Designing an antibody Fv against the heme-degrading monooxygenase HmoA

The target was HmoA from Streptomycetaceae, possibly one domain of it: MVLEIAAMEIRAGAEDEFTAAYAEVRRSVLTHPGVHEIRLVRGVESTSRFMLLVEWEDVSTHEKFRQSEQFQTWRWTLAPYLAAPSQGEHYRDV

The starting binder paired heavy-chain and light-chain variable domains: VH: DVQLQESGPSLVKPSQTLSLTCSVTGDSVDKNAWSWIRKFPGNRLEYMGYVNYGNIALYNPSLKSRISITRDTSKNQYYLDLNSVTTEDTATYYCANNQILYWGQGTLVTVSA VL: DIVLTQSPATLSVTPGNSVSLSCRASQSVWSDLHWYQQKSHESPRLLIKARSTLASGIPSRFSGSGSGTDFTLSINSVETEDFGMYFCQQIGDILVTFGGGTKLEIK

Here is the predicted structure of the unmutated complex.
């Protein structure tokens, strides 16, 4: 199990449209084999900054997902709202 | 079975608007994301932008003041409009399906007085 | 914006020999690096998807590798139909960019 943490900077004023678009595509991600959880959280101090949290079986499962049509739908749906490229890494519990 | 065919003028005068059509068969234009890409003389490729499933467009920042990408689901087509063209906009223009990375055959557009 | 630098710009090879084409990104790209072949008077054809996945109908002499910022397209035992332009493409979250291309030509 690995936790993906990815920062997503949203263009000011697009936050509500972004969250609505995320809600539309999140279900298809949860149905991908090896996805255990997906969460999107919004900054309290920086209200245009969001963090995506995805629990994967392993890094290779995430890499396979990125080749799927589900990921392509995710990417092309959410990209118009981003102010900057999202950046993410994988983590384990200590 | 997806096919993409570009159509439009092959010659456009400077300061005019370049308008191209992509006709899509084998897929529904509202069910995918669709892009325009151009290849300049000298083989440099530039991604121009796309229109997505919800009819939201994203444009290359270098073109954002001049470009519009729209679609018509009743005709199963999507379009490129590029305003205020110069000779530097001379290129082969391609439409493409973002989901499966499939390109049309391309159409050469020359911008010349 | 992510800049993709392809090298060499031109690569001359005798059919039957193997070659490697380089694509270097200005910042890390995940696995979202694709390779295309474009022959004269044709549209680009997808060769390698997502760094290393061979596209449907592409001969196994083509392979892709690399990660982070450095990516390679390898052609084992080049055939005469392989000559033409090769482009790398990254698909980021916002902008798609292409490398400047490598021309593969007969030596």
């Amino acid at each position: 199990m690995v936790l993906e943490i990815a920062a997503m900077e949203i263009r000011a004023g697009a936050e509500d449209e972004f969250t609505a678009a995320y809600a539309e595509v999140r279900r298809s991600v949860l149905t991908h084999p090896g996805v255990h959880e997906i969460r999107l959280v919004r900054g309290v101090e920086s209200t245009s900054r969001f963090m995506l949290l995805v629990e994967w079986e392993d890094v290779s499962t995430h890499e396979k997902f990125r080749q799927s049509e589900q990921f392509q739908t995710w990417r092309w749906t959410l990209a118009p709202y981003l102010a900057a490229p999202s950046q993410g890494e994988h983590y384990r519990d200590v | 079975d997806v096919q993409l065919q570009e159509s439009g003028p092959s010659l456009v005068k400077p300061s005019q608007t370049l308008s191209l059509t992509c006709s899509v068969t084998g897929d529904s234009v509202d069910k995918n994301a669709w892009s325009w890409i151009r290849k300049f003389p000298g083989n440099r490729l530039e991604y121009m932008g796309y229109v997505n499933y919800g009819n939201i467009a994203l444009y290359n920042p270098s073109l954002k003041s001049r470009i519009s990408i729209t679609r018509d689901t009743s005709k199963n087509q999507y379009y490129l409009d590029l305003n205020s063209v110069t000779t530097e906009d001379t290129a082969t223009y391609y439409c493409a399906n973002n989901q499966i990375l499939y390109w049309g055959q391309g159409t050469l557009v020359t911008v010349s007085a | 914006d992510i800049v993709l630098t392809q090298s060499p710009a031109t690569l001359s090879v005798t059919p039957g020999n193997s070659v490697s084409l380089s694509c270097r990104a200005s910042q890390s790209v995940w696995s979202d690096l694709h390779w295309y072949q474009q022959k004269s008077h044709e549209s680009p054809r997808l060769l390698i998807k997502a760094r290393s996945t061979l596209a449907s109908g592409i001969p196994s002499r083509f392979s892709g590798s690399g990660s982070g910022t450095d990516f390679t397209l390898s052609i084992n035992s080049v055939e005469t139909e392989d000559f033409g332009m090769y482009f790398c493409q990254q698909i980021g979250d916002i902008l798609v960019t292409f490398g400047g291309g490598t021309k593969l030509e007969i030596k």

The site centred on target Trp76, surrounded by heavy-chain Ala33, Tyr50, Tyr53 and Asn98 and light-chain Ile91 and Val96. To one side, the heavy-chain CDR-H2 loop covered target Ala79 and Pro80. To the other, the light chain met target Glu63, Arg66 and Arg75 and the stretch from Leu82 to Ser86.

Numbering runs sequentially along each chain, and residues without a heavy-chain or light-chain label belong to the target. No binder here was made or tested; all structures and binding effects were computed. Each variant was built on and compared with the best design so far, called the working design.

Variant 1. In CDR-H2, the replacements were heavy-chain Asn52 to Thr and Gly54 to Arg. The asparagine had hydrogen-bonded to the backbone of Trp76, while the glycine had no steady contact. Given this pair, the binder was predicted to bind better, and it became the working design. The threonine only grazed Trp76 and Pro80, but the arginine formed salt bridges with Glu17 and Glu24, lay against Ala20 and Ala21, and hydrogen-bonded to Tyr81. Heavy-chain Tyr53 also gained a hydrogen bond to Glu24. A long, positive side chain suits a helix face with two acids flanking small alanines, so the arginine probably drove the gain, though it was not tried alone.

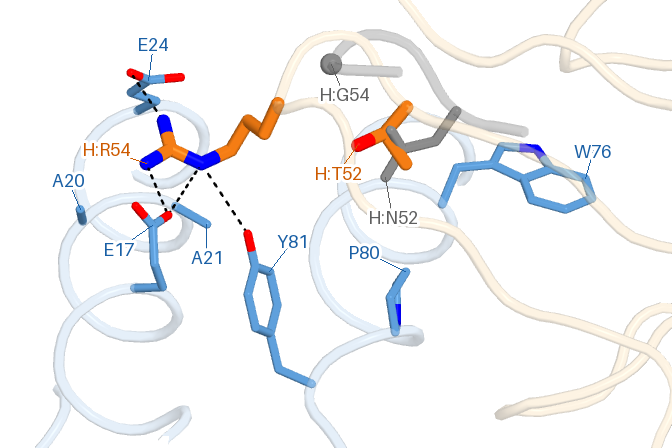
Heavy-chain Gly54 to Arg and Asn52 to Thr near target Glu17, Glu24, Trp76 and Tyr81, with old side chains gray, new ones orange and target residues blue. These views use one predicted model apiece and draw its polar contacts as dashes; only those that persist from model to model count as bonds in the text.

Variant 2. The changes were heavy-chain Ile56 to Thr, at a residue resting on Pro80 and Tyr81, and light-chain Gly92 to Glu, at a CDR-L3 residue that brushed Arg75. The predicted effect was a looser hold, and neither was kept. The threonine retained both contacts and the glutamate lay against Pro85, but light-chain Ile91 lost its backbone hydrogen bond to Arg75. That loss may have contributed, as may putting a polar group against two rings.

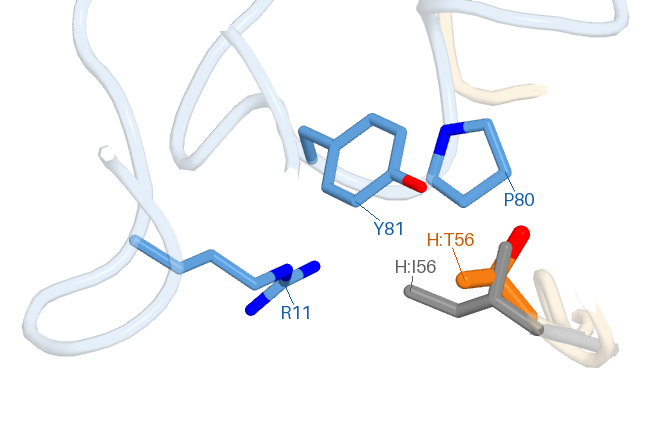
Heavy-chain Ile56 to Thr beside target Pro80 and Tyr81.

Variant 3. This variant took heavy-chain Leu58 to Tyr and light-chain Ser31 to Tyr. The leucine had covered Ala79 and Pro80, and the CDR-L1 serine had skimmed Glu63, Arg66 and Gln67. The computed consequence was greatly weakened binding, so the working design stood. The heavy-chain tyrosine only grazed Pro80, and the light-chain one found no steady partner. Light-chain Ile94 shifted from Ala84 and Pro85 to Ala79. A rigid ring may have fitted this patch less well than branched leucine.

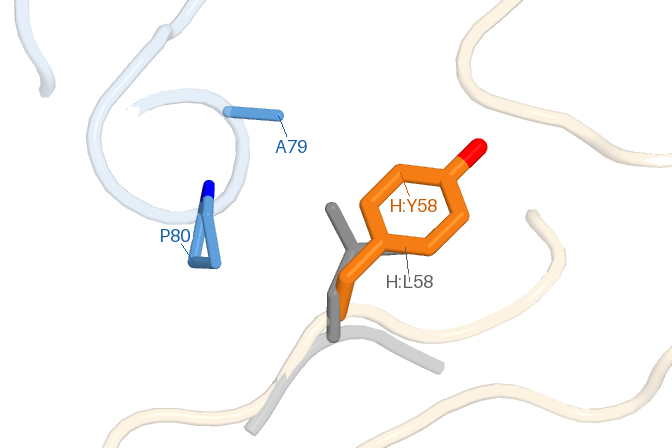
Heavy-chain Leu58 to Tyr beside target Ala79 and Pro80.

Variant 4. Next came heavy-chain Tyr50 to Pro and light-chain Asp93 to Asn. The tyrosine had touched Trp76 and Pro80 and hydrogen-bonded to the Trp76 backbone; the aspartate had touched Pro85 and bonded to the Ser86 backbone. The pair yielded a binder expected to grip far less firmly, and it was dropped. The proline still met Trp76, but both hydrogen bonds vanished, as did one from heavy-chain Asn98 to Trp76. Proline has neither the reach nor the hydroxyl of tyrosine, which probably explained much of the loss.

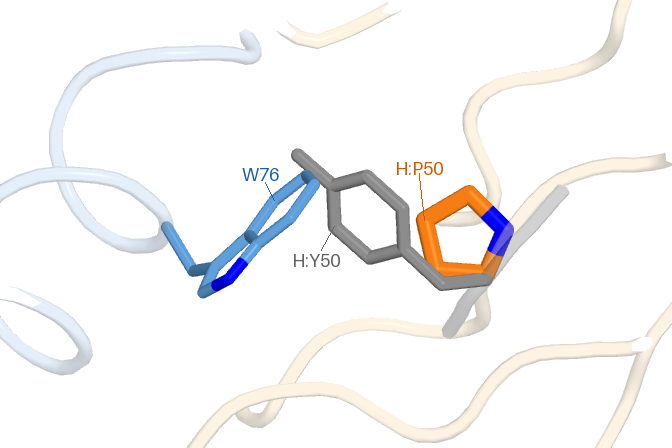
Heavy-chain Tyr50 to Pro at target Trp76, with the old binder laid onto the new pose.

Variant 5. The replacements were heavy-chain Thr52 to Arg and Ile56 to Ala. The threonine had sat at the edge of Trp76 and Pro80, and the isoleucine on Pro80 and Tyr81. Following these changes, the binder was predicted to bind much less tightly, and both were discarded. The model could not place it reliably, leaving no contacts to interpret. One possibility was that a long, charged arginine could not be accommodated so close to Trp76.

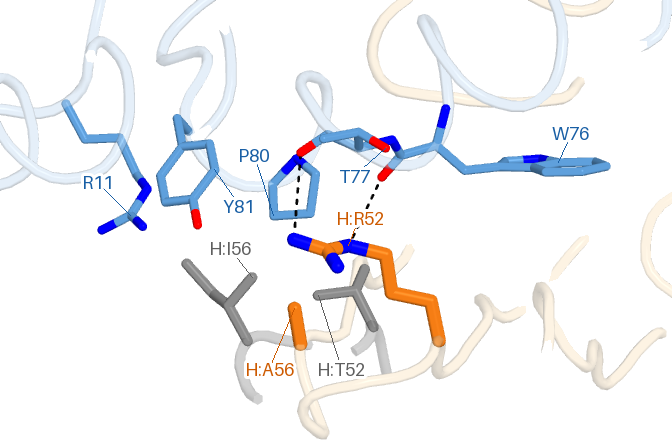
Heavy-chain Thr52 to Arg and Ile56 to Ala near target Trp76, Pro80 and Tyr81.

Variant 6. This variant took heavy-chain Tyr50 to Arg and light-chain Asp93 to Ser, again changing residues that bonded to the backbones of Trp76 and Ser86, respectively. With these, the binder was judged likely to bind far worse, and it was set aside. No dependable pose emerged. Arginine can donate hydrogen bonds, but it would have brought a positive charge to a largely nonpolar patch near Arg75, a plausible mismatch.

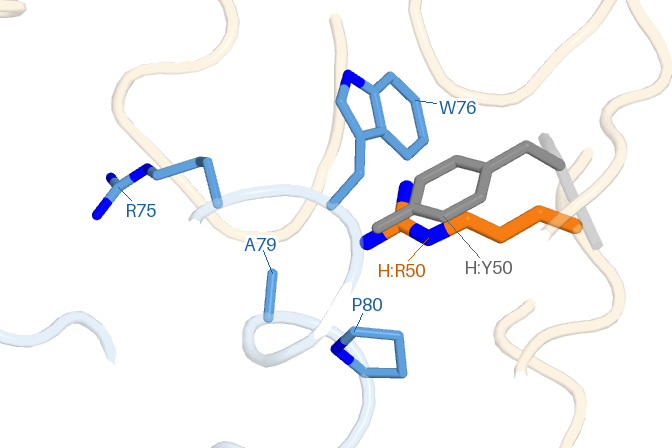
Heavy-chain Tyr50 to Arg near target Arg75, Trp76, Ala79 and Pro80.

Variant 7. The changes were heavy-chain Tyr53 to Asn and Leu58 to Phe. The tyrosine had bonded to Glu24 and leaned on Thr77, while the leucine had spanned Ala79 and Pro80. The modelled hold was looser, and neither was retained. The shorter asparagine scarcely reached Glu24, and the phenylalanine kept only Pro80. As in variant 3, a ring at heavy-chain position 58 missed Ala79 while light-chain Ile94 left Ala84 and Pro85, suggesting a recurring problem of shape.

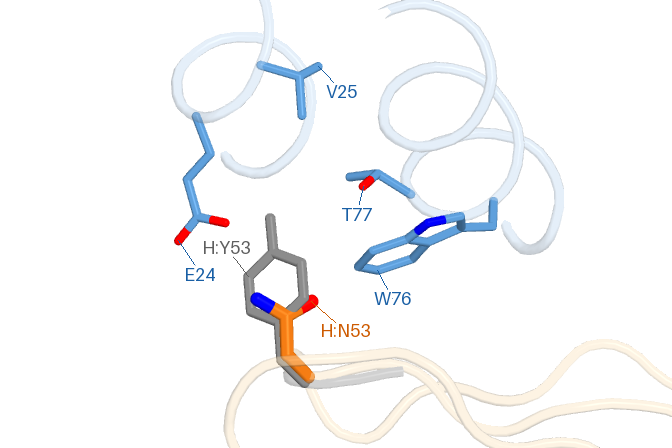
Heavy-chain Tyr53 to Asn near target Glu24, Val25, Trp76 and Thr77.

Variant 8. Here heavy-chain Tyr50 to Arg was paired with heavy-chain Ala57 to Val. The tyrosine had engaged Trp76 and Pro80, whereas the alanine had only brushed Pro80. The predicted consequence was much weaker binding, and the working design stayed. Again the binder's placement was uncertain. Every variant lacking this tyrosine had fared badly despite different accompanying changes, which pointed to its ring and hydroxyl as an anchor.

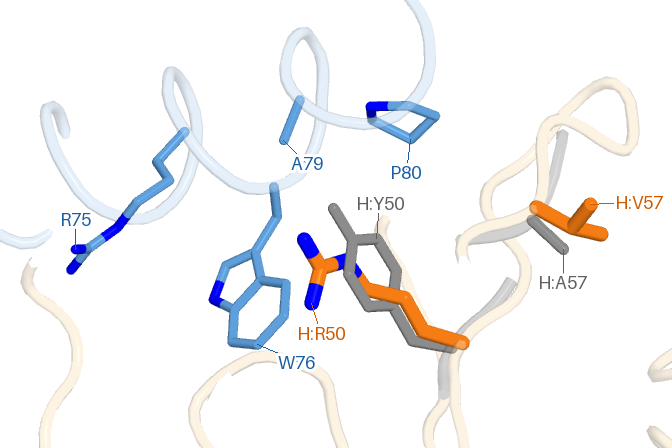
Heavy-chain Tyr50 to Arg and Ala57 to Val near target Trp76 and Pro80, with the variant laid onto the earlier design's pose.

Variant 9. The replacements were light-chain Asp32 to Glu and Gly92 to Asp. The original aspartate had formed salt bridges with Arg66 and Arg75, and the glycine had grazed Arg75. They yielded a binder predicted to grip about as firmly as the working design, which was left unchanged. The glutamate kept the Arg75 bridge and touched Phe71, while the new aspartate met Pro85. The Arg66 bridge and the backbone bond from light-chain Ile91 disappeared, perhaps offset by new hydrogen bonds from light-chain Ser31 to Arg66 and light-chain Thr53 to Gln67.

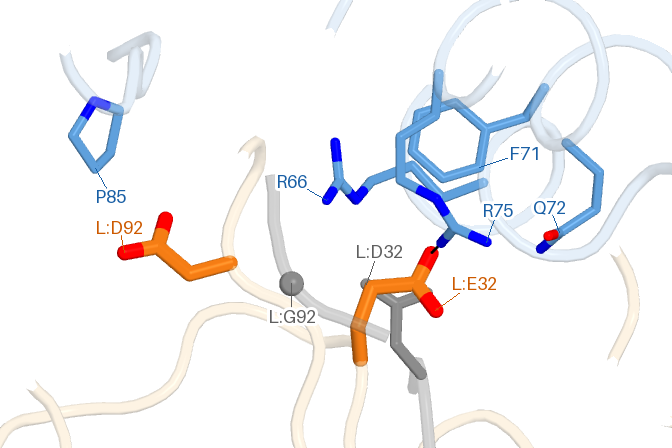
Light-chain Asp32 to Glu and Gly92 to Asp near target Arg66, Phe71, Arg75 and Pro85.

Variant 10. This variant took heavy-chain Ile56 to Phe and light-chain Asp32 to Pro. The isoleucine had lain on Pro80 and Tyr81, and the aspartate had paired with Arg66 and Arg75. Afterward the binder was expected to bind less tightly, and it was not kept. The phenylalanine retained Tyr81 but traded Pro80 for Glu17, and heavy-chain Leu58 lost Ala79. The proline touched Gln72 and could form no salt bridge. Either the added bulk or the missing charge could have been responsible.

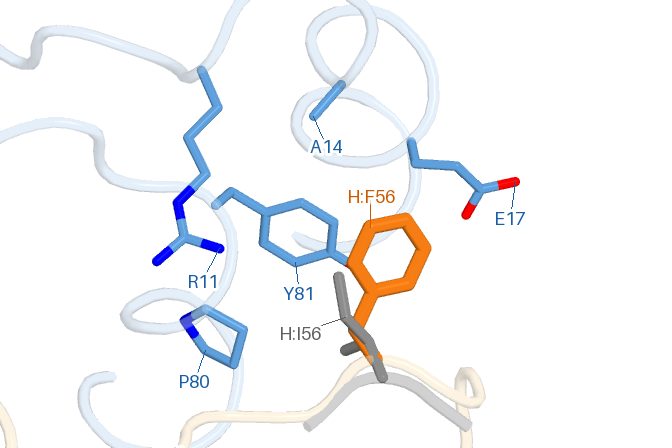
Heavy-chain Ile56 to Phe near target Glu17, Pro80 and Tyr81.

Variant 11. Next were heavy-chain Ala33 to Ile, at a CDR-H1 residue just touching Trp76, and light-chain Asp93 to Glu, at the residue meeting Pro85 and Ser86. Given these, the binder was predicted to bind worse, and both were dropped. Locally each looked helpful: the isoleucine pressed on Trp76, and the glutamate added contact with Leu82 and another hydrogen bond to Ser86. However, heavy-chain Tyr53 lost its bond to Glu24, and heavy-chain Asn98 its bond to Trp76. The larger side chains may have displaced their neighbours, showing why a replacement must be judged across the whole interface.

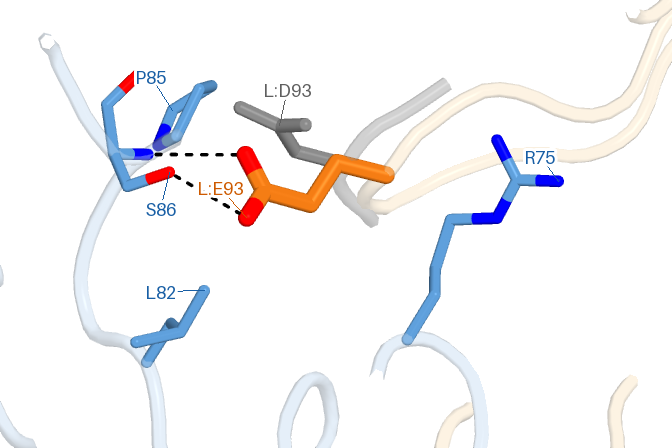
Light-chain Asp93 to Glu near target Arg75, Leu82, Pro85 and Ser86.

Variant 12. The changes were heavy-chain Arg54 to Lys and light-chain Ile91 to Thr. The arginine had spanned Glu17, Ala20, Ala21, Glu24 and Tyr81; the isoleucine had lain against Arg75 and bonded to it through the backbone. The computed hold was looser, so neither was carried forward. The threonine kept that bond, added another to Arg75 and touched Trp76, but the lysine retained only Ala21 and Glu24. Charge alone seemed insufficient, probably because arginine's broad guanidinium group can serve several partners at once.

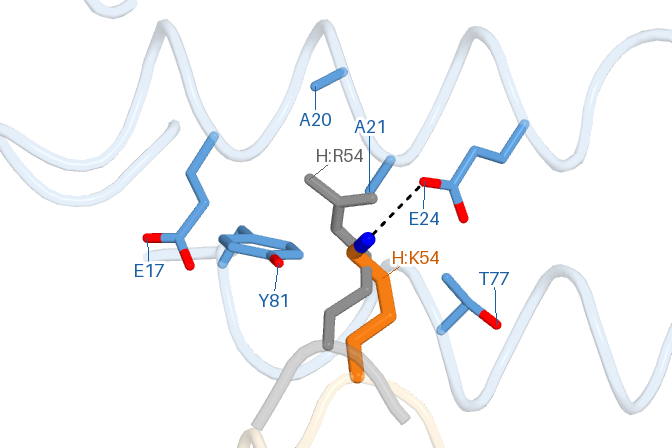
Heavy-chain Arg54 to Lys near target Glu17, Ala21, Glu24 and Tyr81.

Variant 13. This variant took heavy-chain Thr52 to Tyr and light-chain Ser31 to Thr. Both old residues had made only glancing contacts, the first with Trp76 and Pro80, the second with Glu63, Arg66 and Gln67. The predicted consequence was weakened binding, and the pair was discarded. The tyrosine lay against Trp76 and the new threonine against Glu63, but heavy-chain Tyr50 lost Pro80, and heavy-chain Tyr53 lost Glu24 and Thr77. Together with variant 5, this suggested little room at heavy-chain position 52.

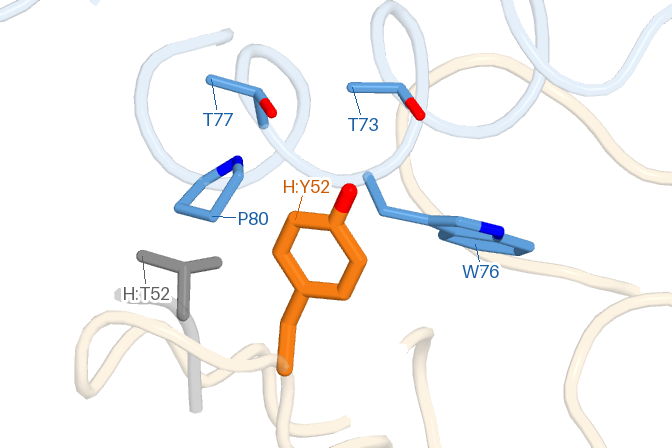
Heavy-chain Thr52 to Tyr near target Thr73, Trp76, Thr77 and Pro80.

Variant 14. The replacements were heavy-chain Asn98 to Ile and light-chain Gly92 to His. The CDR-H3 asparagine had touched Trp76 and made a backbone hydrogen bond with it, while the glycine had brushed Arg75. The resulting binder was predicted to grip more firmly and became the working design. The isoleucine lay against Trp76 without that bond, and heavy-chain Asn32, Thr52 and Tyr53 closed in on the same tryptophan. The histidine made a backbone hydrogen bond to Arg75, although light-chain Asp32 lost its salt bridge there. Fuller enclosure of Trp76 plausibly outweighed the losses, but neither replacement could be credited alone.

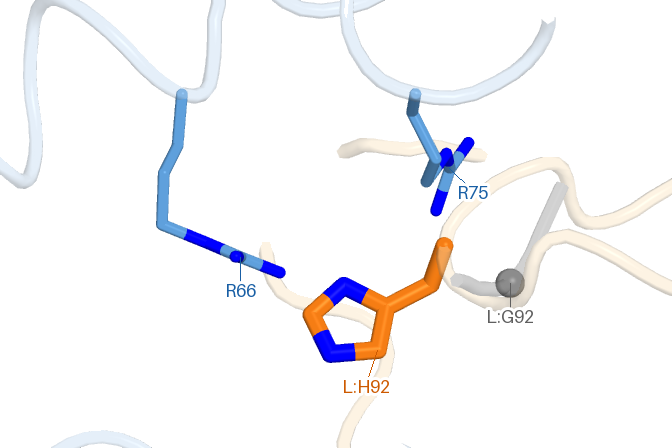
Light-chain Gly92 to His near target Arg66 and Arg75, with the old binder laid onto the new pose.

Variant 15. This variant took heavy-chain Ile56 to Ala and light-chain Arg51 to Ala. The isoleucine had rested on Pro80 and Tyr81. The CDR-L2 arginine, paired with Glu63 in the starting design, no longer had a steady contact. Following these changes, the binder was expected to bind more tightly, and both were kept. The heavy-chain alanine still met Pro80 and Tyr81, and the light-chain alanine had no steady partner, so the contacts did not explain the gain. The same heavy-chain replacement had appeared in variant 5, making the arginine at heavy-chain position 52 the likelier problem there.

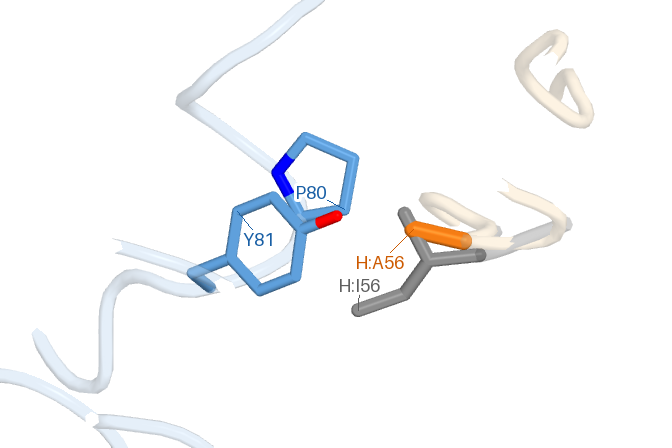
Heavy-chain Ile56 to Ala beside target Pro80 and Tyr81.

Variant 15 was the best design overall, predicted to bind far better than the start, with a confidently modelled interface. It carried heavy-chain Thr52, Arg54, Ala56 and Ile98 and light-chain Ala51 and His92.

Its sequences were: VH: DVQLQESGPSLVKPSQTLSLTCSVTGDSVDKNAWSWIRKFPGNRLEYMGYVTYRNAALYNPSLKSRISITRDTSKNQYYLDLNSVTTEDTATYYCANIQILYWGQGTLVTVSA VL: DIVLTQSPATLSVTPGNSVSLSCRASQSVWSDLHWYQQKSHESPRLLIKAASTLASGIPSRFSGSGSGTDFTLSINSVETEDFGMYFCQQIHDILVTFGGGTKLEIK

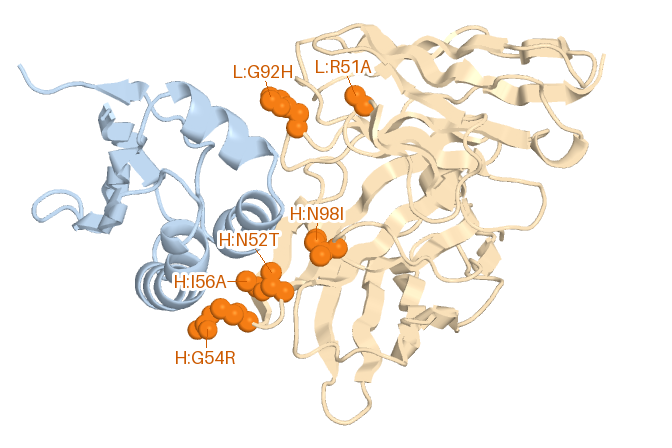
The whole final complex, with the target pale blue, the binder pale orange and side chains that differ from the start as orange spheres.

The predictions favored a binder that enclosed Trp76, with heavy-chain Tyr50 supplying a ring and a hydrogen bond, nonpolar Ile98 alongside, and compact residues at heavy-chain positions 33 and 52. On the neighbouring helix, they favored heavy-chain Arg54 bridging Glu17 and Glu24, supported by heavy-chain Tyr53. Over Ala79, Pro80 and Tyr81, they favored aliphatic side chains: leucine at heavy-chain position 58 and as little as alanine at 56. The light chain held Arg75 through backbone hydrogen bonds from positions 91 and 92, and met Arg66 with its Trp30.

Because replacements came in pairs, each preference remained an inference. The predictions argued most strongly against replacing heavy-chain Tyr50, and also against large residues at heavy-chain position 52, rings at 56 or 58, and lysine at 54. Acids at light-chain position 92 brought no predicted gain, despite the nearby Arg75.